# Nanobody design against a Frisingicoccus response regulator

The target is a response regulator from Frisingicoccus sp.

Target sequence: MKILHLEDDVFKRKKIERILCSAGADHSVWVKNLEDGIICIEEAQNKSEPYDLIISDMYYPLKDGGRETEAGTMLLSILKDKGIDTPVIICSSARLRIPEAYECLWYSENSNWDRQLESLLRKIQEK

Starting nanobody, numbered sequentially along the chain: QVQLQESGGGLVQPGGSLRLSCAASGTSIEDSFMGWYRQAPGKERELVASIMGNNAIAYAESVEGRFTISRDNVKNTLYLQMNSLKPEDTAMYYCRDSDTDSWGQGTQVTVSS

Predicted starting complex, target first:
Amino acid sequence: MKILHLEDDVFKRKKIERILCSAGADHSVWVKNLEDGIICIEEAQNKSEPYDLIISDMYYPLKDGGRETEAGTMLLSILKDKGIDTPVIICSSARLRIPEAYECLWYSENSNWDRQLESLLRKIQEK
Amino acid sequence: QVQLQESGGGLVQPGGSLRLSCAASGTSIEDSFMGWYRQAPGKERELVASIMGNNAIAYAESVEGRFTISRDNVKNTLYLQMNSLKPEDTAMYYCRDSDTDSWGQGTQVTVSS
């Protein structure tokens, strides 16, 4: 399973990476901003090797060195305009409801977000 | 220059409704990434709802099903319909244009028994 992860927090990235590795993700790619994520998505499409899943934070920069903004919603909007149906999981410290997302996970020590992520990975792999 | 003016706040009883309006000038909300944020005393400003030009929408989980974000492109006005209001919805509500990082001055919503 090929996964793209958009996240600017290195600590959170490493926690999610451990879960992805234990679930057998073959091609996990990490980027820190929206622009690089879109480039990765387009390159994968051009090579006929599209991502199976996108995991995104809600707030991160649009470009390297930029201010954090609501990039998760922008990602979903861009994918919608491009007709790209790749499931997007929003994993955020904010508790959110986003109709265009495959699922929203509340990233908190007070939630089971990690077990929820594991369950979602299994569901997506069964397709 | 972008200017955003909120209105429609006030004092309301629990279970009541309000509709917030944000009149925009110097930008077209039709193509803009618009949102409502709120700040309660002693707390950080938080996202309530946001809307993109292609109607991609995000809500805070705490308001989902109760609040509805919308816009009127003819009036160049953003709306927040707030139903089933609760005391925890008490805050200053701000309109934002994320493309220009522009904020209104806010409108107070107070939900009190």

All structures and binding effects here are computed predictions, and none has been tested experimentally.

## 1. F33I and N54D

In mutant F33I/N54D, predicted target binding is diminished. In the binder's CDR1, F33 lies against target E70, T73 and M74, and the smaller isoleucine no longer reaches T73. In CDR2, N54 hydrogen-bonds to S77, K80 and D81 on a target helix, whereas aspartate makes no lasting contact. Its side chain cannot donate hydrogen bonds and may be repelled by D81. Either mutation could explain the loss, and the starting design remains the baseline.

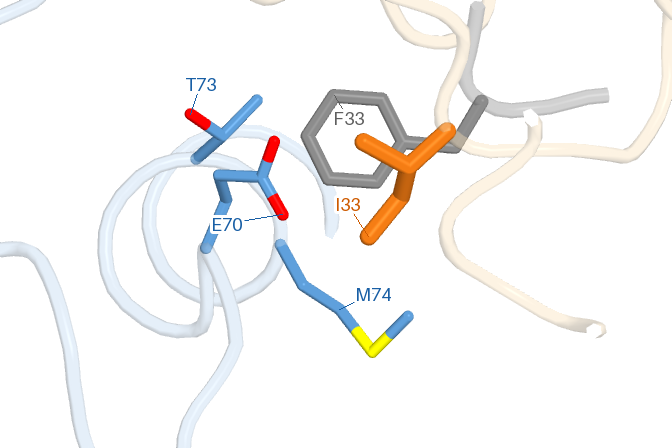
F33I near target E70, T73 and M74, with the old side chain in gray, the new one in orange and target residues in blue. Throughout, dashed lines are the polar contacts of just the one model drawn; the text follows the consensus of the predictions, so the two can differ.

## 2. A58I and D99V

Checked in silico, A58I with D99V looks like a large downgrade. The binder's A58, in CDR2, rests against target I98, while its D99, in CDR3, has no persistent contact. The variant cannot be placed reliably on the target, so its contacts are unknown. Isoleucine may be too bulky for the space alanine occupies, although an effect of D99V on CDR3 is also possible. Neither mutation is kept.

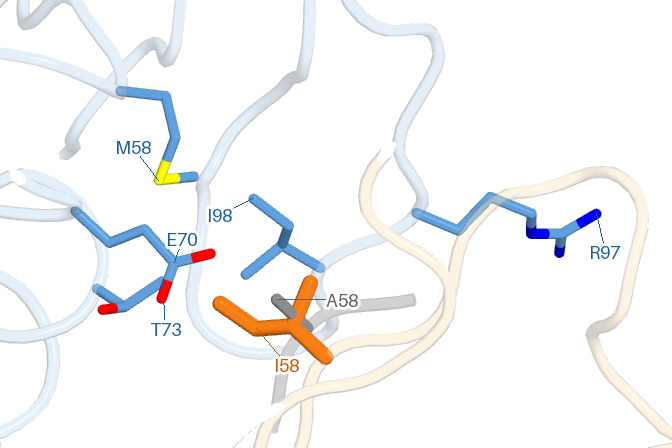
A58I with target M58, E70, T73, R97 and I98.

## 3. I57K and Y59H

Predicted affinity following I57K and Y59H, both in CDR2, turns out higher. Binder residue 59 pairs its backbone with that of target R97, and histidine keeps this hydrogen bond while adding side-chain packing. I57 only grazes target I98 and P99. Lysine extends that light contact to T73 and E100, where the acidic E100 may suit its charge.

Elsewhere, binder L47 and D101 gain packing on target E70 and R67 respectively, and binder E61 loses it on target L96. The pair becomes the baseline, with no way to divide the credit.

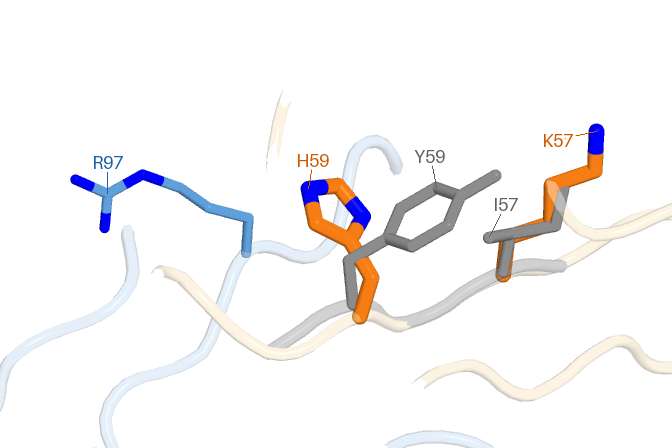
Y59H and I57K with target R97.

## 4. F33Y and S50K

The F33Y and S50K substitutions sharply reduce predicted affinity for the target. In the baseline, binder F33 packs against target E70, T73 and M74, and S50 in CDR2 hydrogen-bonds to E70. The variant yields no trustworthy bound structure. Lysine could in principle pair with E70, but it is much longer than serine, and enlarging two residues around the same glutamate may crowd the site. The baseline stands.

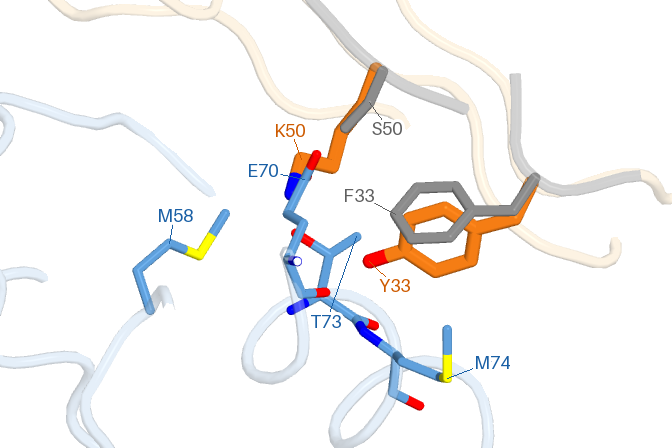
F33Y and S50K laid onto the earlier design's pose, with target M58, E70, T73 and M74.

## 5. A56V and H59N

After A56V and H59N, the binder is expected to show a large gain in affinity over the baseline. A56, in CDR2, touches only target S77. Valine packs against L76, S77, K80 and E100, so its extra methyl groups appear to fill space between the target's helix and the neighboring loop.

N59 retains the backbone bond to target R97 but gives up histidine's packing, and binder L47 loses its contact with target E70. Valine is thus the likelier source of the gain, though it is not tested alone. Both mutations carry forward.

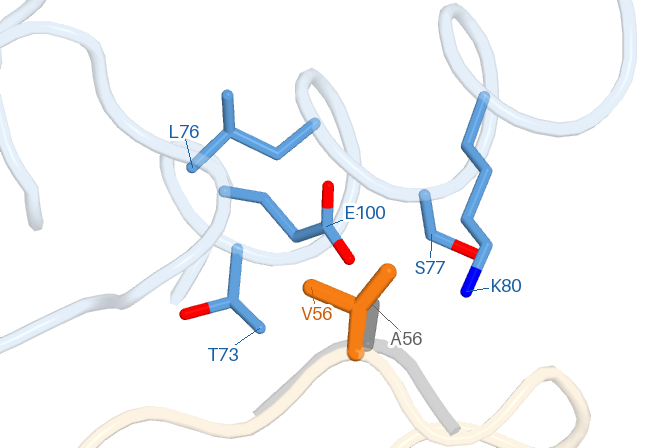
A56V with target T73, L76, S77, K80 and E100.

## 6. K57F and N59Q

If K57F and N59Q are introduced, the predicted verdict for binding is essentially no change. Phenylalanine replaces the binder lysine's glancing contacts with packing on target P99. Glutamine keeps the backbone bond to target R97 and also lies against that residue. The added packing brings no net benefit, which suggests that these side chains contribute little or offset each other. The baseline keeps K57 and N59.

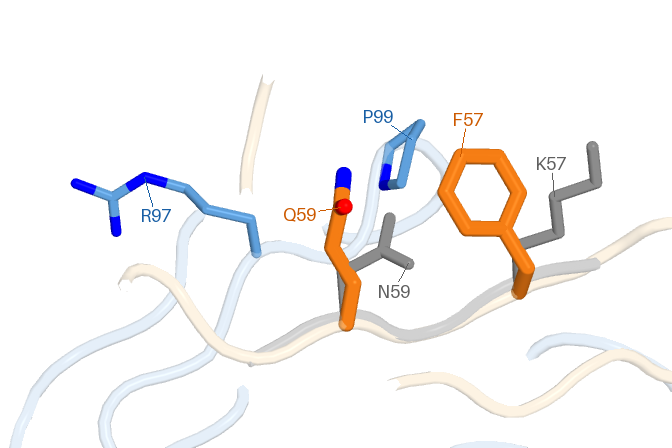
N59Q and K57F with target R97 and P99.

## 7. F33N and N59Q

In mutant F33N/N59Q, modeled target binding is greatly diminished. The small, polar asparagine only brushes target E70, T73 and M74, which phenylalanine covers. Binder M52 also loses target M74, and binder N54 loses its hydrogen bonds to target S77. New contacts from binder K57, including a salt bridge to target E100, do not make up for this.

Q59 keeps its backbone bond and is tolerated in variant 6, so removal of the aromatic ring is the probable cause. The pair is dropped.

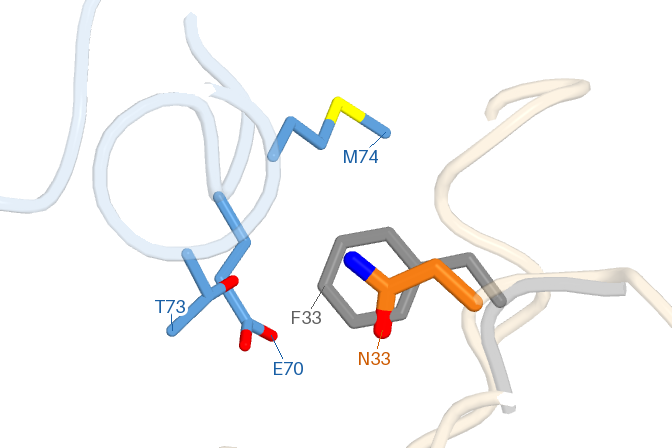
F33N with target E70, T73 and M74.

## 8. A58Q and S98Q

Checked in silico, A58Q with S98Q looks like a major downgrade. Binder Q58 keeps alanine's contact with target I98, adds L96 and hydrogen-bonds to E70. In CDR3, binder residue 98 trades a faint contact with target R67 for another hydrogen bond to E70. Meanwhile, framework Y37 loses its own bond to that glutamate.

The contacts alone do not explain so large a loss. Together with variant 2, the result hints that binder position 58 has little room to spare. The baseline is unchanged.

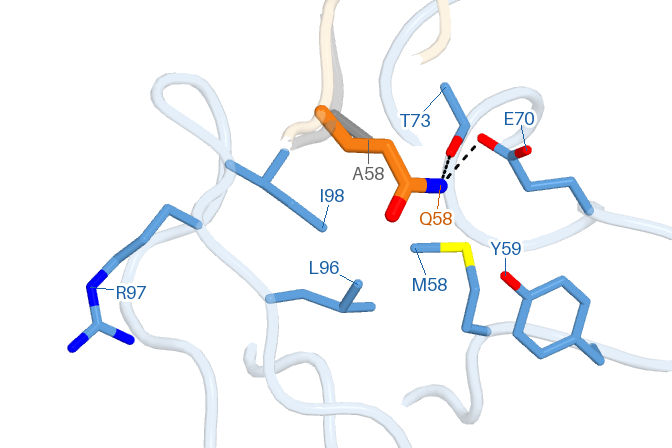
A58Q with target M58, Y59, E70, T73, L96, R97 and I98.

## 9. M52Q and D101G

Predicted affinity following M52Q and D101G turns out about the same. Binder M52, in CDR2, packs against target M74 and S77, while glutamine only skims S77. In CDR3, glycine removes D101's salt bridge and packing with target R67.

Other contacts shift both ways: binder F33 and Y37 lose contacts with target E70, while binder K57 gains target T73 and S77. Neither the methionine packing nor the salt bridge seems essential, though these shifts may mask a cost. Neither mutation is adopted.

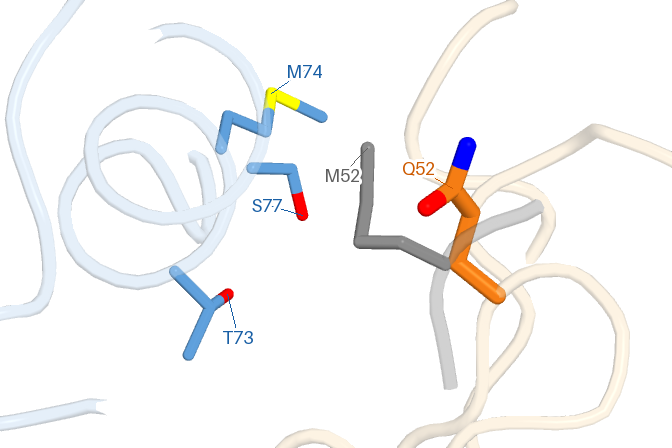
M52Q with target T73, M74 and S77.

## 10. N54G and D101E

The N54G and D101E substitutions reduce predicted affinity for the target. Glycine forfeits all of N54's hydrogen bonds to target S77, K80 and D81, and nearby binder V56 loses its packing on target L76 and K80. Binder E101 retains the negative charge but makes only marginal contact with target R67.

Since variant 9 tolerates losing that salt bridge, N54G is the stronger suspect. As in variant 1, asparagine appears to hold CDR2 against the helix. The baseline stays.

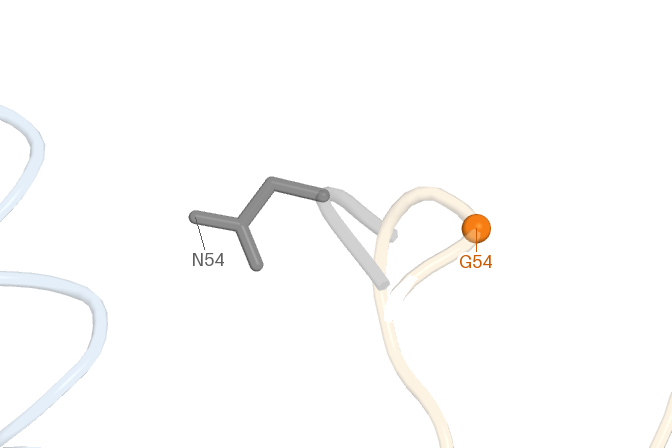
The site of N54G, with the old binder laid onto the new pose and no target residue close enough to be drawn.

## 11. G53H and S98I

After G53H and S98I, the binder is predicted to show a gain in affinity over the baseline. G53, in CDR2, has no stable contact, whereas histidine hydrogen-bonds to target D81, giving that carboxylate a partner in addition to binder N54. Binder I98 replaces serine's faint contact with a backbone hydrogen bond to target R67, so its side chain may act indirectly by positioning CDR3.

The bond from binder Y37 to target E70 and the salt bridge from binder D101 to target R67 both disappear. Either mutation could drive the gain, and both enter the baseline.

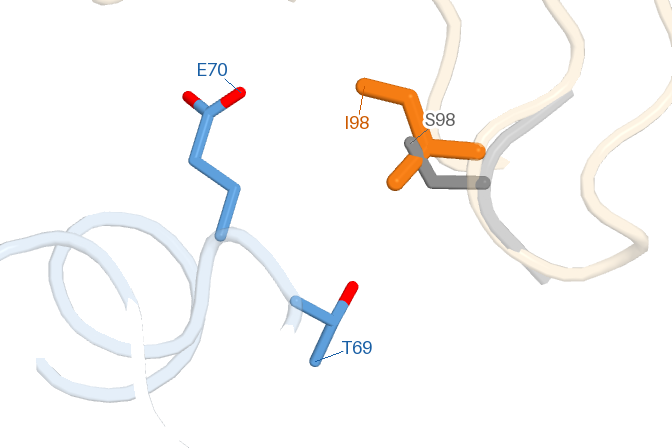
S98I with target T69 and E70.

## 12. S50R and N59G

If S50R and N59G are introduced, the predicted verdict for binding is severe impairment. Arginine replaces serine's hydrogen bond to target E70 with a salt bridge and packing, and glycine preserves the backbone bond to target R97. However, binder I98 and D101 lose their hold on target R67.

As with lysine in variant 4, a long basic residue at position 50 may be too large despite its complementary charge. Glycine could also loosen CDR2. Both mutations are discarded.

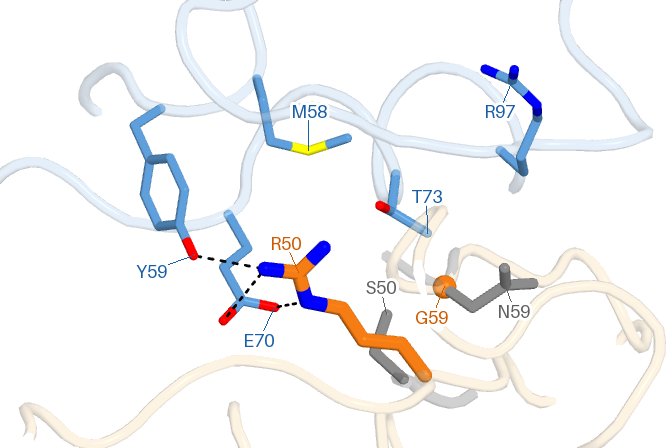
S50R and N59G with target M58, Y59, E70, T73 and R97.

## 13. F33Y and D101G

In mutant F33Y/D101G, predicted target binding is diminished. Tyrosine keeps phenylalanine's packing and adds hydrogen bonds to target E70 and T73. Binder Y37 regains its bond to E70, but binder S50 loses its own. In CDR3, G101 makes no lasting contact and I98 loses its backbone bond to target R67.

D101G is tolerated in variant 9, on an earlier baseline, which tentatively points to the tyrosine hydroxyl disturbing the arrangement around E70. The baseline is retained.

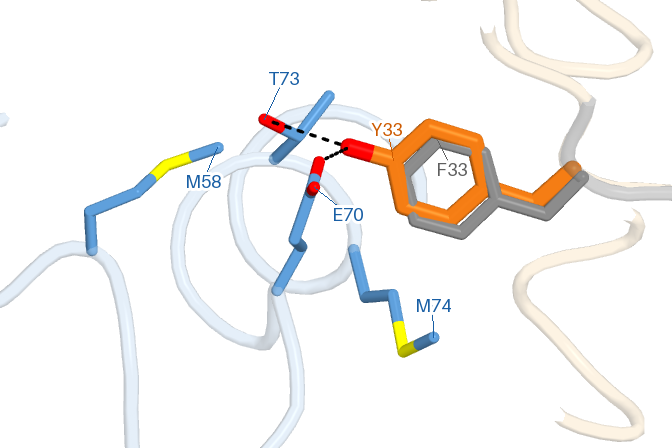
F33Y with target M58, E70, T73 and M74.

## 14. N59Y and I98V

Checked in silico, N59Y with I98V looks like a wash. Restoring the binder's original tyrosine preserves the backbone bond to target R97, as every residue tried at this position does. Binder V98 loses isoleucine's backbone bond to target R67 and only lightly touches R67, T69 and M74. That bond therefore seems to contribute little by itself. The baseline keeps N59 and I98.

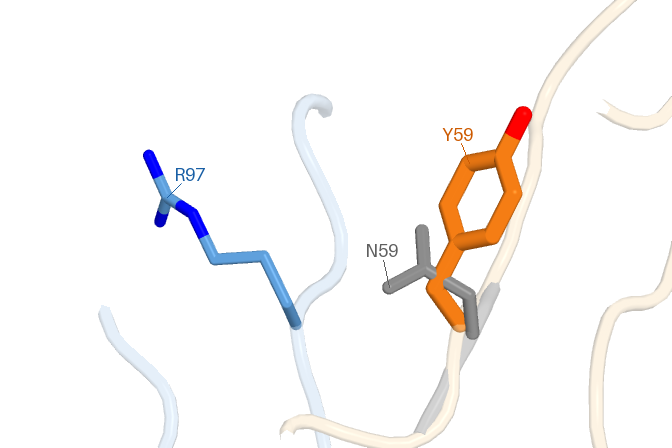
N59Y with target R97.

## 15. M52A and N59Y

Predicted affinity following M52A and N59Y turns out essentially unchanged. Alanine gives up methionine's packing on target M74 and S77, while binder Y59 again bonds to the backbone of target R97. Binder I98 gains contact with target E70. In agreement with variant 9, position 52 appears not to need a large hydrophobic side chain. The pair is not carried forward.

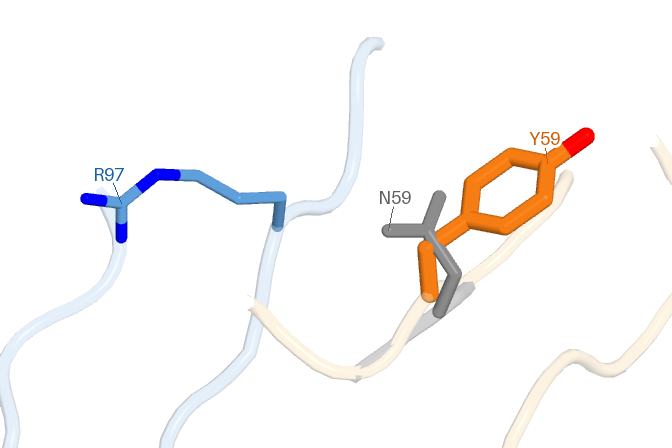
N59Y with target R97.

## 16. F33I and D101L

The F33I and D101L substitutions greatly reduce predicted affinity for the target. Binder I33 packs only against target M74, losing E70 and T73. L101 makes just a passing contact with target R67, and binder I98 loses its backbone bond there. Leucine may add to the damage, but the result echoes variant 1: a branched aliphatic side chain seems unable to replace the flat ring at position 33. The baseline holds.

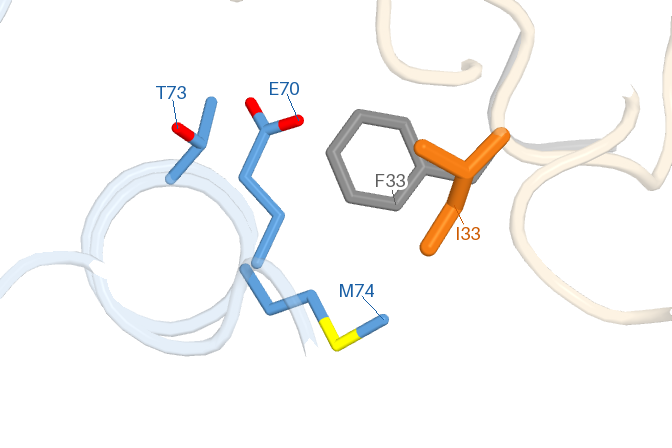
F33I with target E70, T73 and M74.

## Final design

The best design is variant 11, which differs from the start by G53H, A56V, I57K, Y59N and S98I. It is predicted to bind much more strongly than the starting nanobody, and its interface is modeled with confidence.

Final sequence: QVQLQESGGGLVQPGGSLRLSCAASGTSIEDSFMGWYRQAPGKERELVASIMHNNVKANAESVEGRFTISRDNVKNTLYLQMNSLKPEDTAMYYCRDIDTDSWGQGTQVTVSS

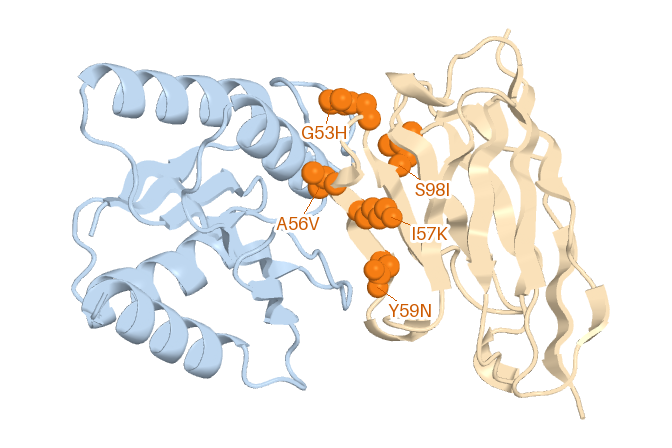
The final complex, with the target in pale blue, the binder in pale orange and side chains that differ from the start as orange spheres.

## What the target wants from a binder

The mutations come in pairs, so preferences at single positions are inferred. Around target E70, T73 and M74, the predictions favor phenylalanine at binder position 33 and a small hydrogen-bonding serine at 50. Along the target helix, they favor N54 bonding to S77, K80 and D81, valine at 56 for compact hydrophobic packing, and probably histidine at 53 as another partner for D81.

Against the target's R95–I98 loop, the favored design has a small alanine at 58, a backbone hydrogen bond from 59, and framework E61 forming salt bridges with R95 and R97, though E61 is never varied. Binder positions 52, 57 and 59 accept several side chains, and isoleucine or valine serves at 98.

The predictions argue against replacing F33 or N54, enlarging A58, or placing a long basic residue at 50. Extra hydrogen bonds or a salt bridge to target E70 are no sign of progress in themselves, since the variants whose new side chains add them are all predicted to bind less well.